The target is a Sel1 repeat family protein from Campylobacter concisus, and the sequence used here may be just one domain of it. The site lies on its helices and nearby loops, and the binder is a nanobody.

Target sequence: MALANFIQEELGDEVQSFAINNTLCNKKYAPGCYNVGWMIERTGGDIGEMMEYYERSCKLGYVGGCARAAWLYEGNFNENRYEQVKKDAKKAKQMRKKACELGDKQSC

Starting nanobody: QVQLVESGGGLVQAGGSLRLSCAASGFTDVIIAMAWYRQAPGKEREWVAAIIPNLGITKYADSVKGRFTISRDNAKNTVYLQMNSLKPEDTAVYYCYVYQNGNYWGQGTQVTVSA

Predicted structure:
Amino acid sequence: MALANFIQEELGDEVQSFAINNTLCNKKYAPGCYNVGWMIERTGGDIGEMMEYYERSCKLGYVGGCARAAWLYEGNFNENRYEQVKKDAKKAKQMRKKACELGDKQSC
Amino acid sequence: QVQLVESGGGLVQAGGSLRLSCAASGFTDVIIAMAWYRQAPGKEREWVAAIIPNLGITKYADSVKGRFTISRDNAKNTVYLQMNSLKPEDTAVYYCYVYQNGNYWGQGTQVTVSA
């Protein structure tokens, strides 16, 4: 579904992609939430917002969101850009358990 | 109720600086994009700068690159336009624009740059 806006020519396809995936996320389509989180991560956007979208995707049943959020909460990164994510072993275990229930054998 | 409130306009001498603010309220979802446009007397409204707040992507019109900076307040759906090295040609009414499931415009704030 194309979204009409005044800014697409200036900002390019990122506006439409973000708008579409955010709309899908609001309609409870879990991969849409994951895609928004991934877009934020890839562009270097706000880490807190990134985590919120990944967690929402996990809650909605998308295994990729669970695995990504767990990896970040486990603190297994070497990159400074993730330092704002406070390590949280309890949340990581919860996300891994959900991923396992959703079929991700590696999280079991 | 959706509202966009611009502030920070005024009169400044060439070479000076101003900072415009646009506070967005009443939106029930993530704002997809925010921008500044301007309209000088007798001219059509023209794009100045834009941001996708959640992605941190910014773009600028060629006429303002290196002089203007668009940014946002992470906590408050507020976008700023820092305008440096102002020229008389920058004189215009500056409008805040928001895209979120529709197009929204502020009422404008006057910027006047004297020679």
């Amino acid at each position: 579904m194309a979204l009409a806006n005044f800014i697409q020519e200036e900002l390019g396809d990122e506006v439409q992609s973000f708008a579409i995936n955010n709309t899908l996320c609001n309609k409870k389509y879990a991969p849409g939430c994951y895609n928004v989180g991934w877009m934020i991560e890839r562009t270097g956007g706000d880490i807190g917002e990134m985590m919120e979208y990944y967690e929402r995707s996990c809650k909605l049943g998308y295994v990729g969101g669970c695995a990504r959020a767990a990896w970040l909460y486990e603190g297994n990164f070497n990159e400074n850009r993730y330092e704002q994510v406070k390590k949280d072993a309890k949340k990581a275990k919860q996300m891994r358990k959900k991923a396992c229930e959703l079929g991700d054998k590696q999280s079991c | 109720q959706v509202q966009l409130v611009e502030s920070g306009g005024g009169l400044v001498q060439a070479g000076g600086s101003l900072r415009l603010s646009c506070a967005a309220s009443g939106f029930t979802d993530v704002i997809i994009a925010m921008a500044w446009y301007r309209q000088a007397p007798g001219k059509e409204r023209e794009w100045v700068a834009a941001i996708i707040p959640n992605l941190g992507i910014t773009k600028y019109a060629d006429s303002v690159k290196g002089r203007f900076t668009i940014s946002r307040d992470n906590a408050k759906n507020t976008v700023y336009l820092q305008m440096n090295s102002l020229k008389p040609e920058d004189t215009a009414v500056y409008y805040c624009y928001v895209y979120q499931n529709g197009n929204y415009w502020g009422q404008g704030t006057q910027v006047t740059v004297s020679a």

Residues are numbered sequentially along each chain, not by an antibody scheme. All structures and outcomes were computed, and none was measured in the laboratory.

## Trial 1: positions 31 and 54

The nanobody changes I31->R/N54->M were predicted to impair binding. In CDR1, I31 had grazed target F18, while N54 in CDR2 had rested against F18 and hydrogen-bonded to target E49. Methionine cannot replace that bond, but the variant could not be placed reliably, leaving the cause uncertain. The starting design remained the running best.

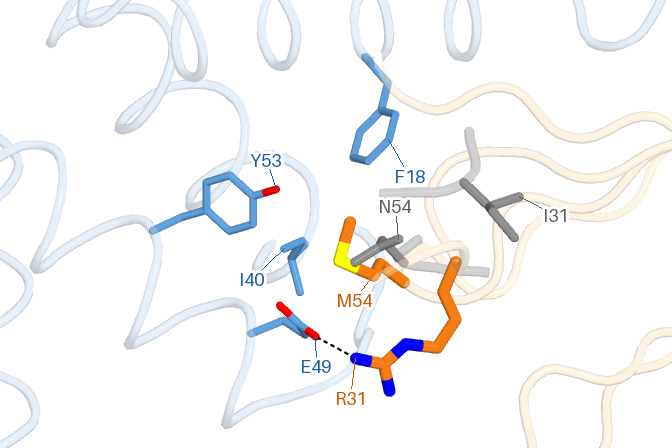
I31->R/N54->M near target F18 and E49, with old side chains gray, new ones orange and target residues blue. Each close-up shows one of several predicted models, with close polar atoms joined by dashes; the text goes by what most predictions agree on, which may be fewer bonds.

## Trial 2: positions 52 and 103

With I52->V/N103->D, the modelled interface deteriorated. I52 in CDR2 had lain against target L11, E14 and V15; the shorter valine kept V15 and met F18 instead of the other two. In CDR3, aspartate lost the contact with target F6 and only brushed M1 and L3. New contacts from nanobody A50 and K59 apparently did not compensate, and neither change was kept.

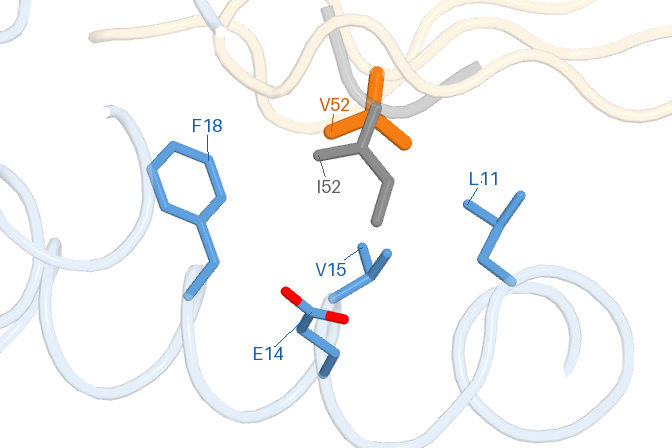
I52->V beside target L11, E14, V15 and F18.

## Trial 3: positions 99 and 103

Y99->I/N103->G was predicted to be highly damaging and was discarded. In CDR3, Y99 had touched target N5 and V15, and N103 had touched F6. Both replacements are smaller and may have left this surface poorly covered, though no dependable arrangement emerged to show it.

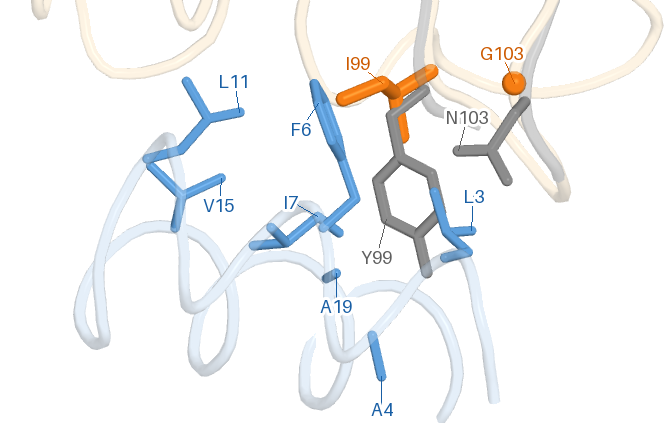
Y99->I/N103->G with target residues including F6, I7 and V15.

## Trial 4: positions 52 and 59

The modelled interaction got much weaker after I52->S/K59->V, so the starting design stood. Both original CDR2 side chains had contacted target L11, with I52 also reaching E14 and V15. A small polar serine and a short valine plausibly offer these residues too little nonpolar surface, but the variant's position was unresolved.

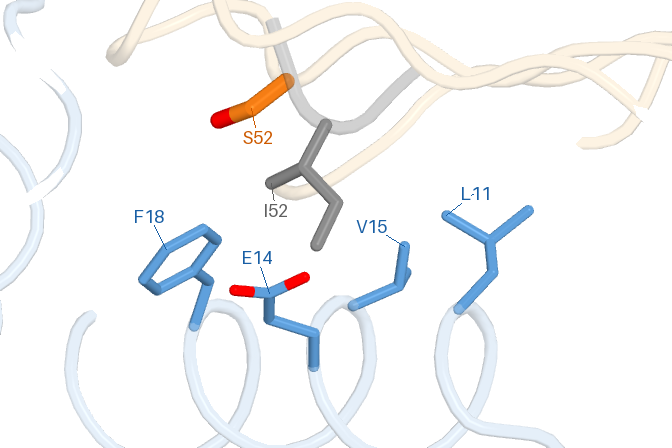
I52->S among target L11, E14, V15 and F18.

## Trial 5: positions 33 and 54

A33->L/N54->K was predicted to strengthen binding. Alanine in CDR1 had scarcely reached target I7 and L11, whereas leucine settled against I7 and V15. Lysine kept the contact with target F18, added I40 and Y53, and replaced the hydrogen bond to E49 with a salt bridge.

Both changes put more hydrocarbon against nonpolar residues, and either could explain the gain. The pair became part of the running best.

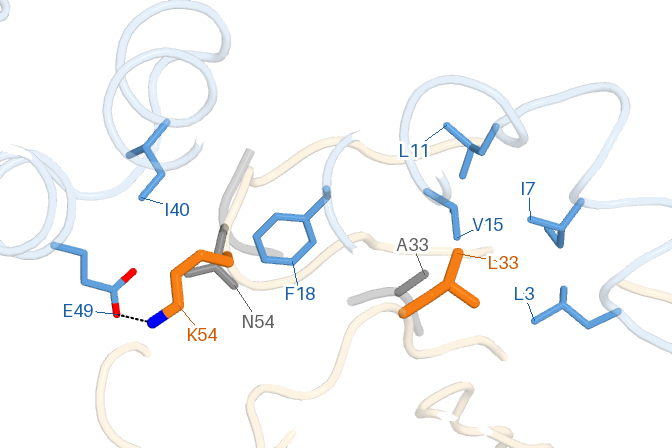
A33->L/N54->K with target I7, V15, F18, I40 and E49.

## Trial 6: positions 97 and 99

Y97->W/Y99->I was predicted to weaken binding and was not retained. In CDR3, tryptophan gained a contact with target I7, where Y97 had only skimmed L3. Isoleucine, however, lost Y99's contacts with target L3 and V15, suggesting that it was too short. The hydrogen bond from nanobody D29 to target N22 also disappeared.

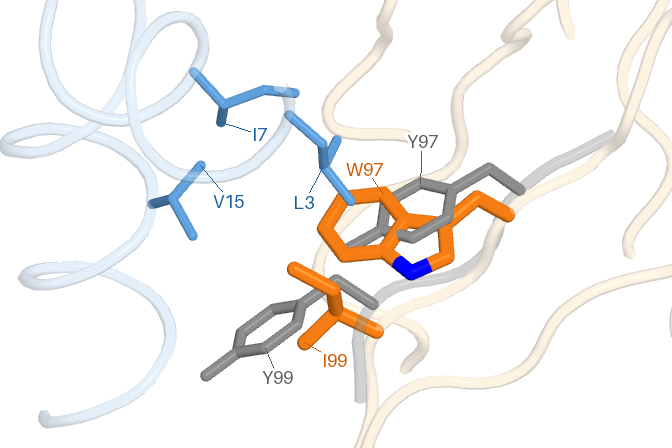
Y97->W/Y99->I near target L3, I7 and V15.

## Trial 7: positions 35 and 54

After A35->V/K54->E, the modelled interface deteriorated sharply. Nanobody position 35 made no consistent contact with either side chain. Glutamate at 54 still touched target F18 but lost I40, Y53 and the salt bridge, and put a negative charge beside target E49. Repulsion is the likely explanation, although an effect of valine within the nanobody cannot be excluded. Both changes were dropped.

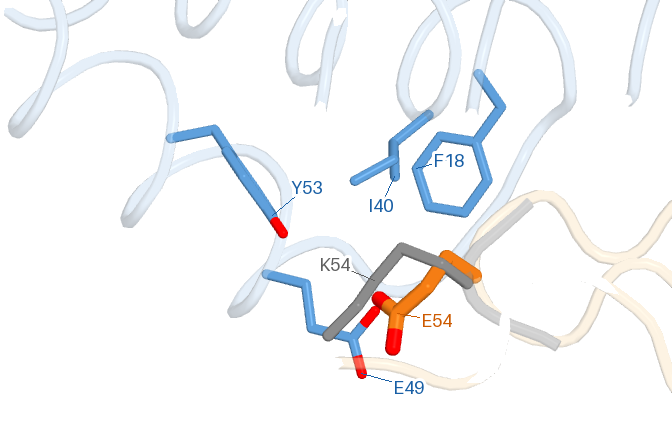
K54->E beside target F18, I40, E49 and Y53.

## Trial 8: positions 54 and 100

K54->L/Q100->N was predicted to be advantageous, and the variant became the running best. Leucine gave up the salt bridge and the contact with target Y53 but still nestled against F18, I40 and E49, and its backbone hydrogen-bonded to that of target D46. Framework N74 also gained a hydrogen bond to D46, while framework R72 lost its salt bridge to E49.

Position 100 in CDR3 had no lasting contact before or after. Evidently the modelled site did not require a positive charge at 54, and nonpolar fit with nearby hydrogen bonds may have served it better.

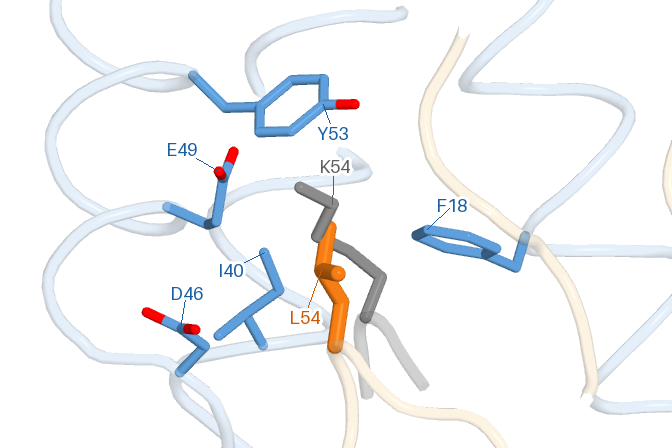
K54->L with target F18, I40, D46, E49 and Y53.

## Trial 9: positions 55 and 57

Binding was predicted to be severely impaired by L55->E/I57->V, which was set aside. L55 in CDR2 had sat among target F18, M39, I40 and T43, with a backbone hydrogen bond to T43, and I57 had touched E14 and T43. The variant had no trustworthy placement, but burying a carboxylate in such a nonpolar pocket would be costly.

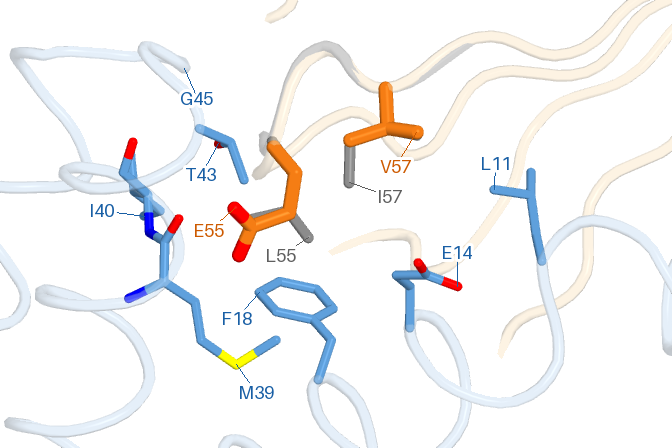
L55->E/I57->V laid onto the earlier design's pose, near target E14, F18, M39, I40 and T43.

## Trial 10: positions 55 and 103

L55->W/N103->A also made the modelled interaction far weaker, leaving the running best unchanged. Nanobody N103 had by now only a light touch on target A2, L3 and A4, so suspicion falls mainly on position 55. Tryptophan may be too bulky for the pocket leucine had occupied, though the model could not settle on a complex.

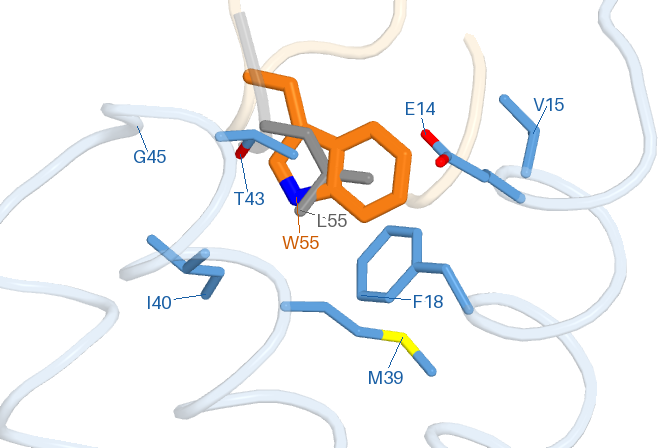
L55->W beside target F18, M39, I40 and T43.

## Trial 11: positions 101 and 102

With N101->L/G102->R, the modelled interface improved, and both changes were carried forward. Neither CDR3 position had contacted the target consistently. Afterwards, leucine brushed target A19 and T23, arginine found no regular partner, and nanobody K59 lost its contact with target E10. These contacts do little to explain the gain.

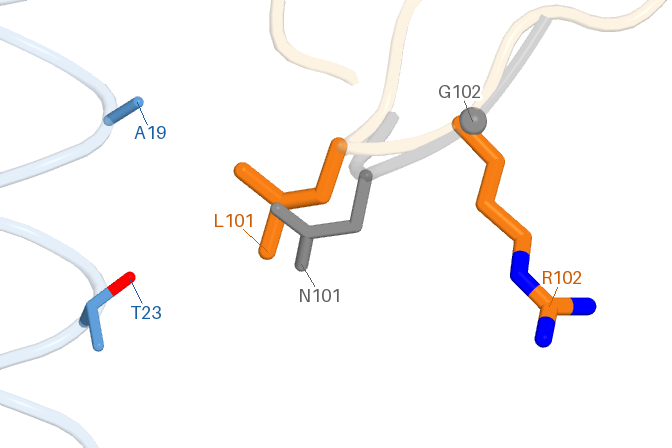
N101->L/G102->R near target A19 and T23.

## Trial 12: positions 29 and 33

D29->I/L33->Q was predicted to weaken binding greatly and was abandoned. In CDR1, D29 had hydrogen-bonded to target N22 and N26, while L33 lay against I7, L11 and V15. Isoleucine cannot make those bonds, and glutamine brings a polar amide to a greasy patch. Either mismatch could be responsible, and no credible pose was available to distinguish them.

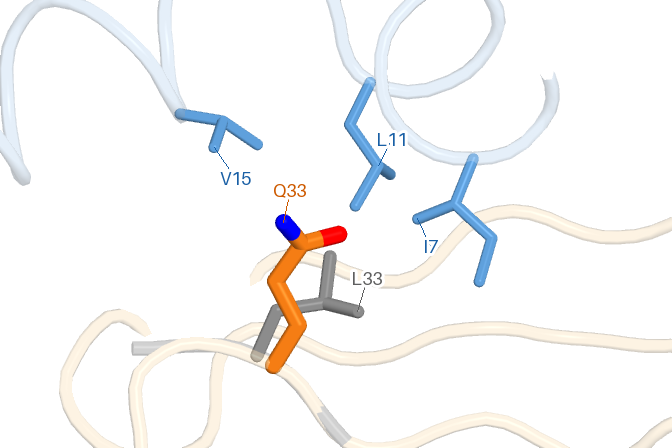
L33->Q facing target I7, L11 and V15.

## Trial 13: positions 35 and 99

The prediction for A35->R/Y99->R was a large loss of binding. Nanobody A35 had lightly touched target I7, and Y99 had covered L3 and V15. Both arginines formed salt bridges with target E9, and R99 also met F6 and hydrogen-bonded to the N5 backbone.

However, the nanobody shifted, separating its L33 from target I7 and its Y37 from A4 and N5. The new charge pairs seemingly could not repay the disrupted fit, and the changes were not adopted.

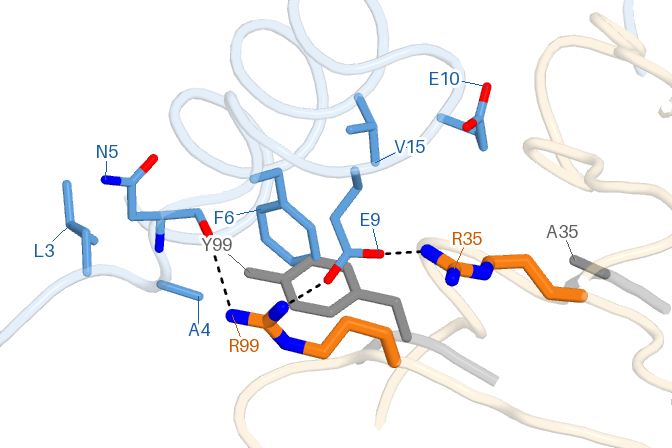
A35->R/Y99->R with target N5, F6, E9 and V15 among the residues drawn.

## Trial 14: positions 33 and 99

L33->I/Y99->S was predicted to be very damaging, and the running best stayed. The two original side chains had shared target V15, with L33 also covering I7 and L11, and Y99 covering L3. Serine removes the aromatic ring, and isoleucine branches closer to the backbone than leucine. Either might spoil the fit, but the variant's docking was too uncertain to tell.

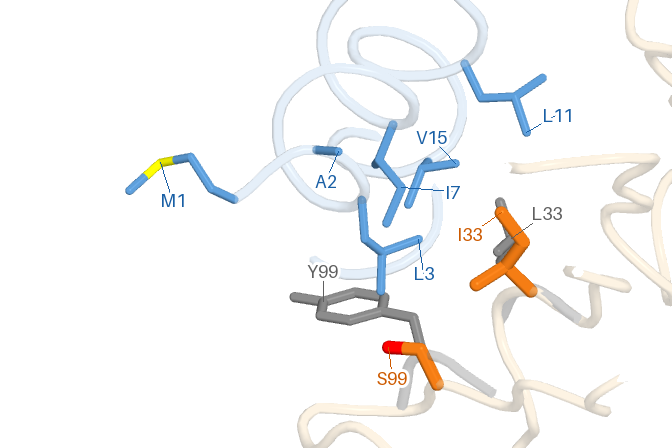
L33->I/Y99->S near target L3, I7, L11 and V15.

## Trial 15: positions 30 and 55

The modelled interface deteriorated badly with V30->Y/L55->S, and neither change survived. V30 in CDR1 and L55 in CDR2 had both leaned on target F18. Tyrosine might crowd that ring, while serine would leave the pocket by M39 and I40 largely empty. Both ideas are inferences, since no reliable complex was obtained.

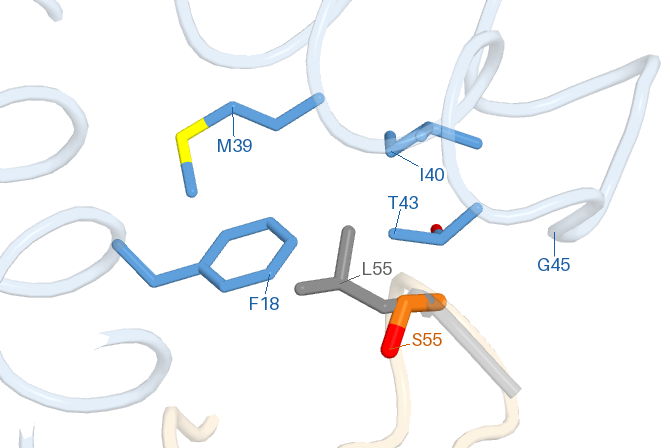
L55->S beside target F18, M39, I40 and T43.

## Trial 16: positions 54 and 55

L54->M/L55->V left the modelled interaction much weaker and was discarded. Methionine kept target F18 and E49 but lost I40 and the backbone bond with D46; nanobody N74 lost its bond to D46 too. Valine retained target F18, M39, I40 and the backbone bond to T43, but no longer fitted against T43. Since all these side chains are nonpolar, shape probably mattered as much as hydrophobicity.

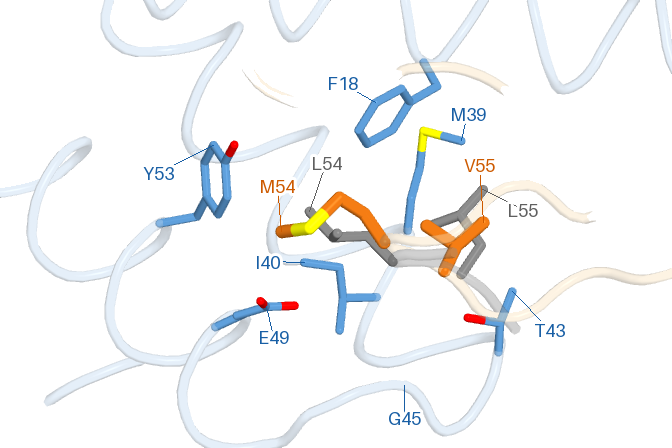
L54->M/L55->V with target F18, M39, I40, T43 and E49.

## Trial 17: positions 33 and 101

L33->I/L101->S was predicted to impair binding markedly, and the two leucines were retained. No convincing pose was found. Nanobody L101 had only grazed target A19 and T23, whereas L33 had contacted I7, L11 and V15. Together with trial 14, this hints that isoleucine fits poorly at 33, although it was never tested alone.

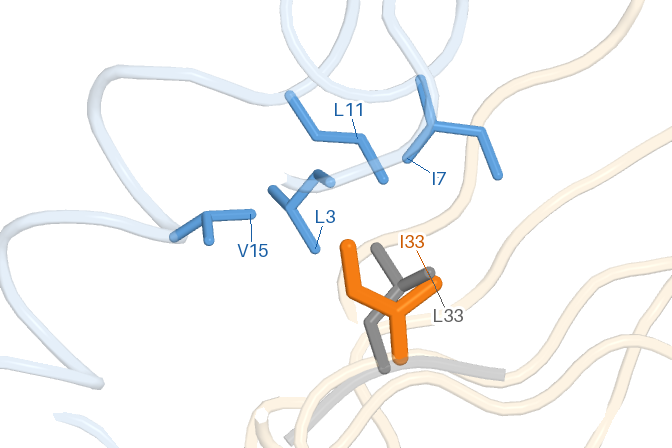
L33->I facing target L3, I7, L11 and V15.

## Trial 18: positions 97 and 99

With Y97->L/Y99->F, the modelled interaction got weaker. Phenylalanine preserved the contacts with target L3 and V15. Leucine lost Y97's hydrogen bond to the target A4 backbone and only skimmed A4 and I7. Framework Y37 also lost its bond to target N5, and W105 its contact with A4. A looser hold on the target's N-terminal loop is the likely cause, and neither change was kept.

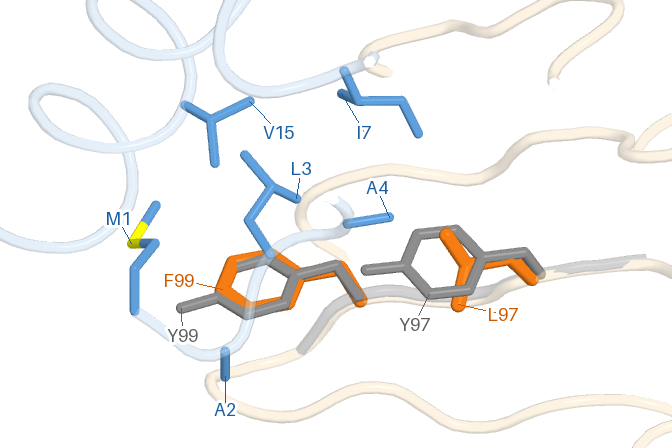
Y97->L/Y99->F near target L3, A4, I7 and V15.

The best design overall came from trial 11 and differed from the start by A33->L/N54->L/Q100->N/N101->L/G102->R. It was predicted to bind far better than the starting nanobody, with moderate confidence in the modelled interface.

Final nanobody: QVQLVESGGGLVQAGGSLRLSCAASGFTDVIILMAWYRQAPGKEREWVAAIIPLLGITKYADSVKGRFTISRDNAKNTVYLQMNSLKPEDTAVYYCYVYNLRNYWGQGTQVTVSA

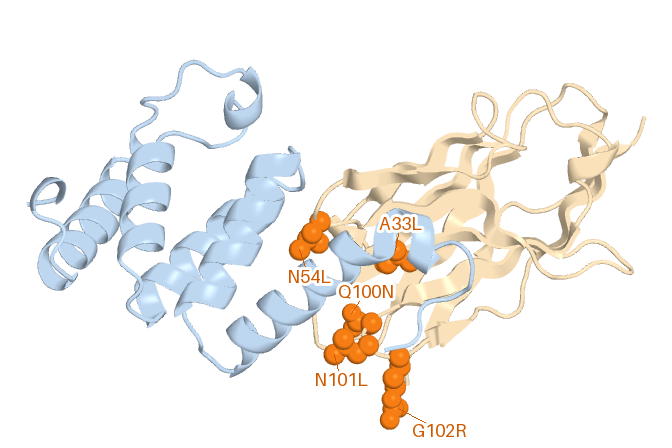
The final complex, with the target pale blue, the nanobody pale orange and side chains that differ from the start as orange spheres.

Because the changes came in pairs, preferences at single positions remain inferences. The predictions favored well-fitted nonpolar side chains on two target patches: nanobody L33 and I52 over the surface formed by I7, L11 and V15, and leucines at 54 and 55 against F18 and I40. They also favored tyrosines at 97 and 99 along the target's N-terminal loop. Hydrogen bonds framed this core, from nanobody D29 to target N22 and N26, from N74 and the L54 backbone to D46, and from Y37 and Y97 to the loop's backbone.

The predictions argued against a negative charge beside target E49, polar or differently shaped replacements for nanobody L33 and L55, smaller side chains at 52 and 99, and salt bridges gained at the expense of the nonpolar fit.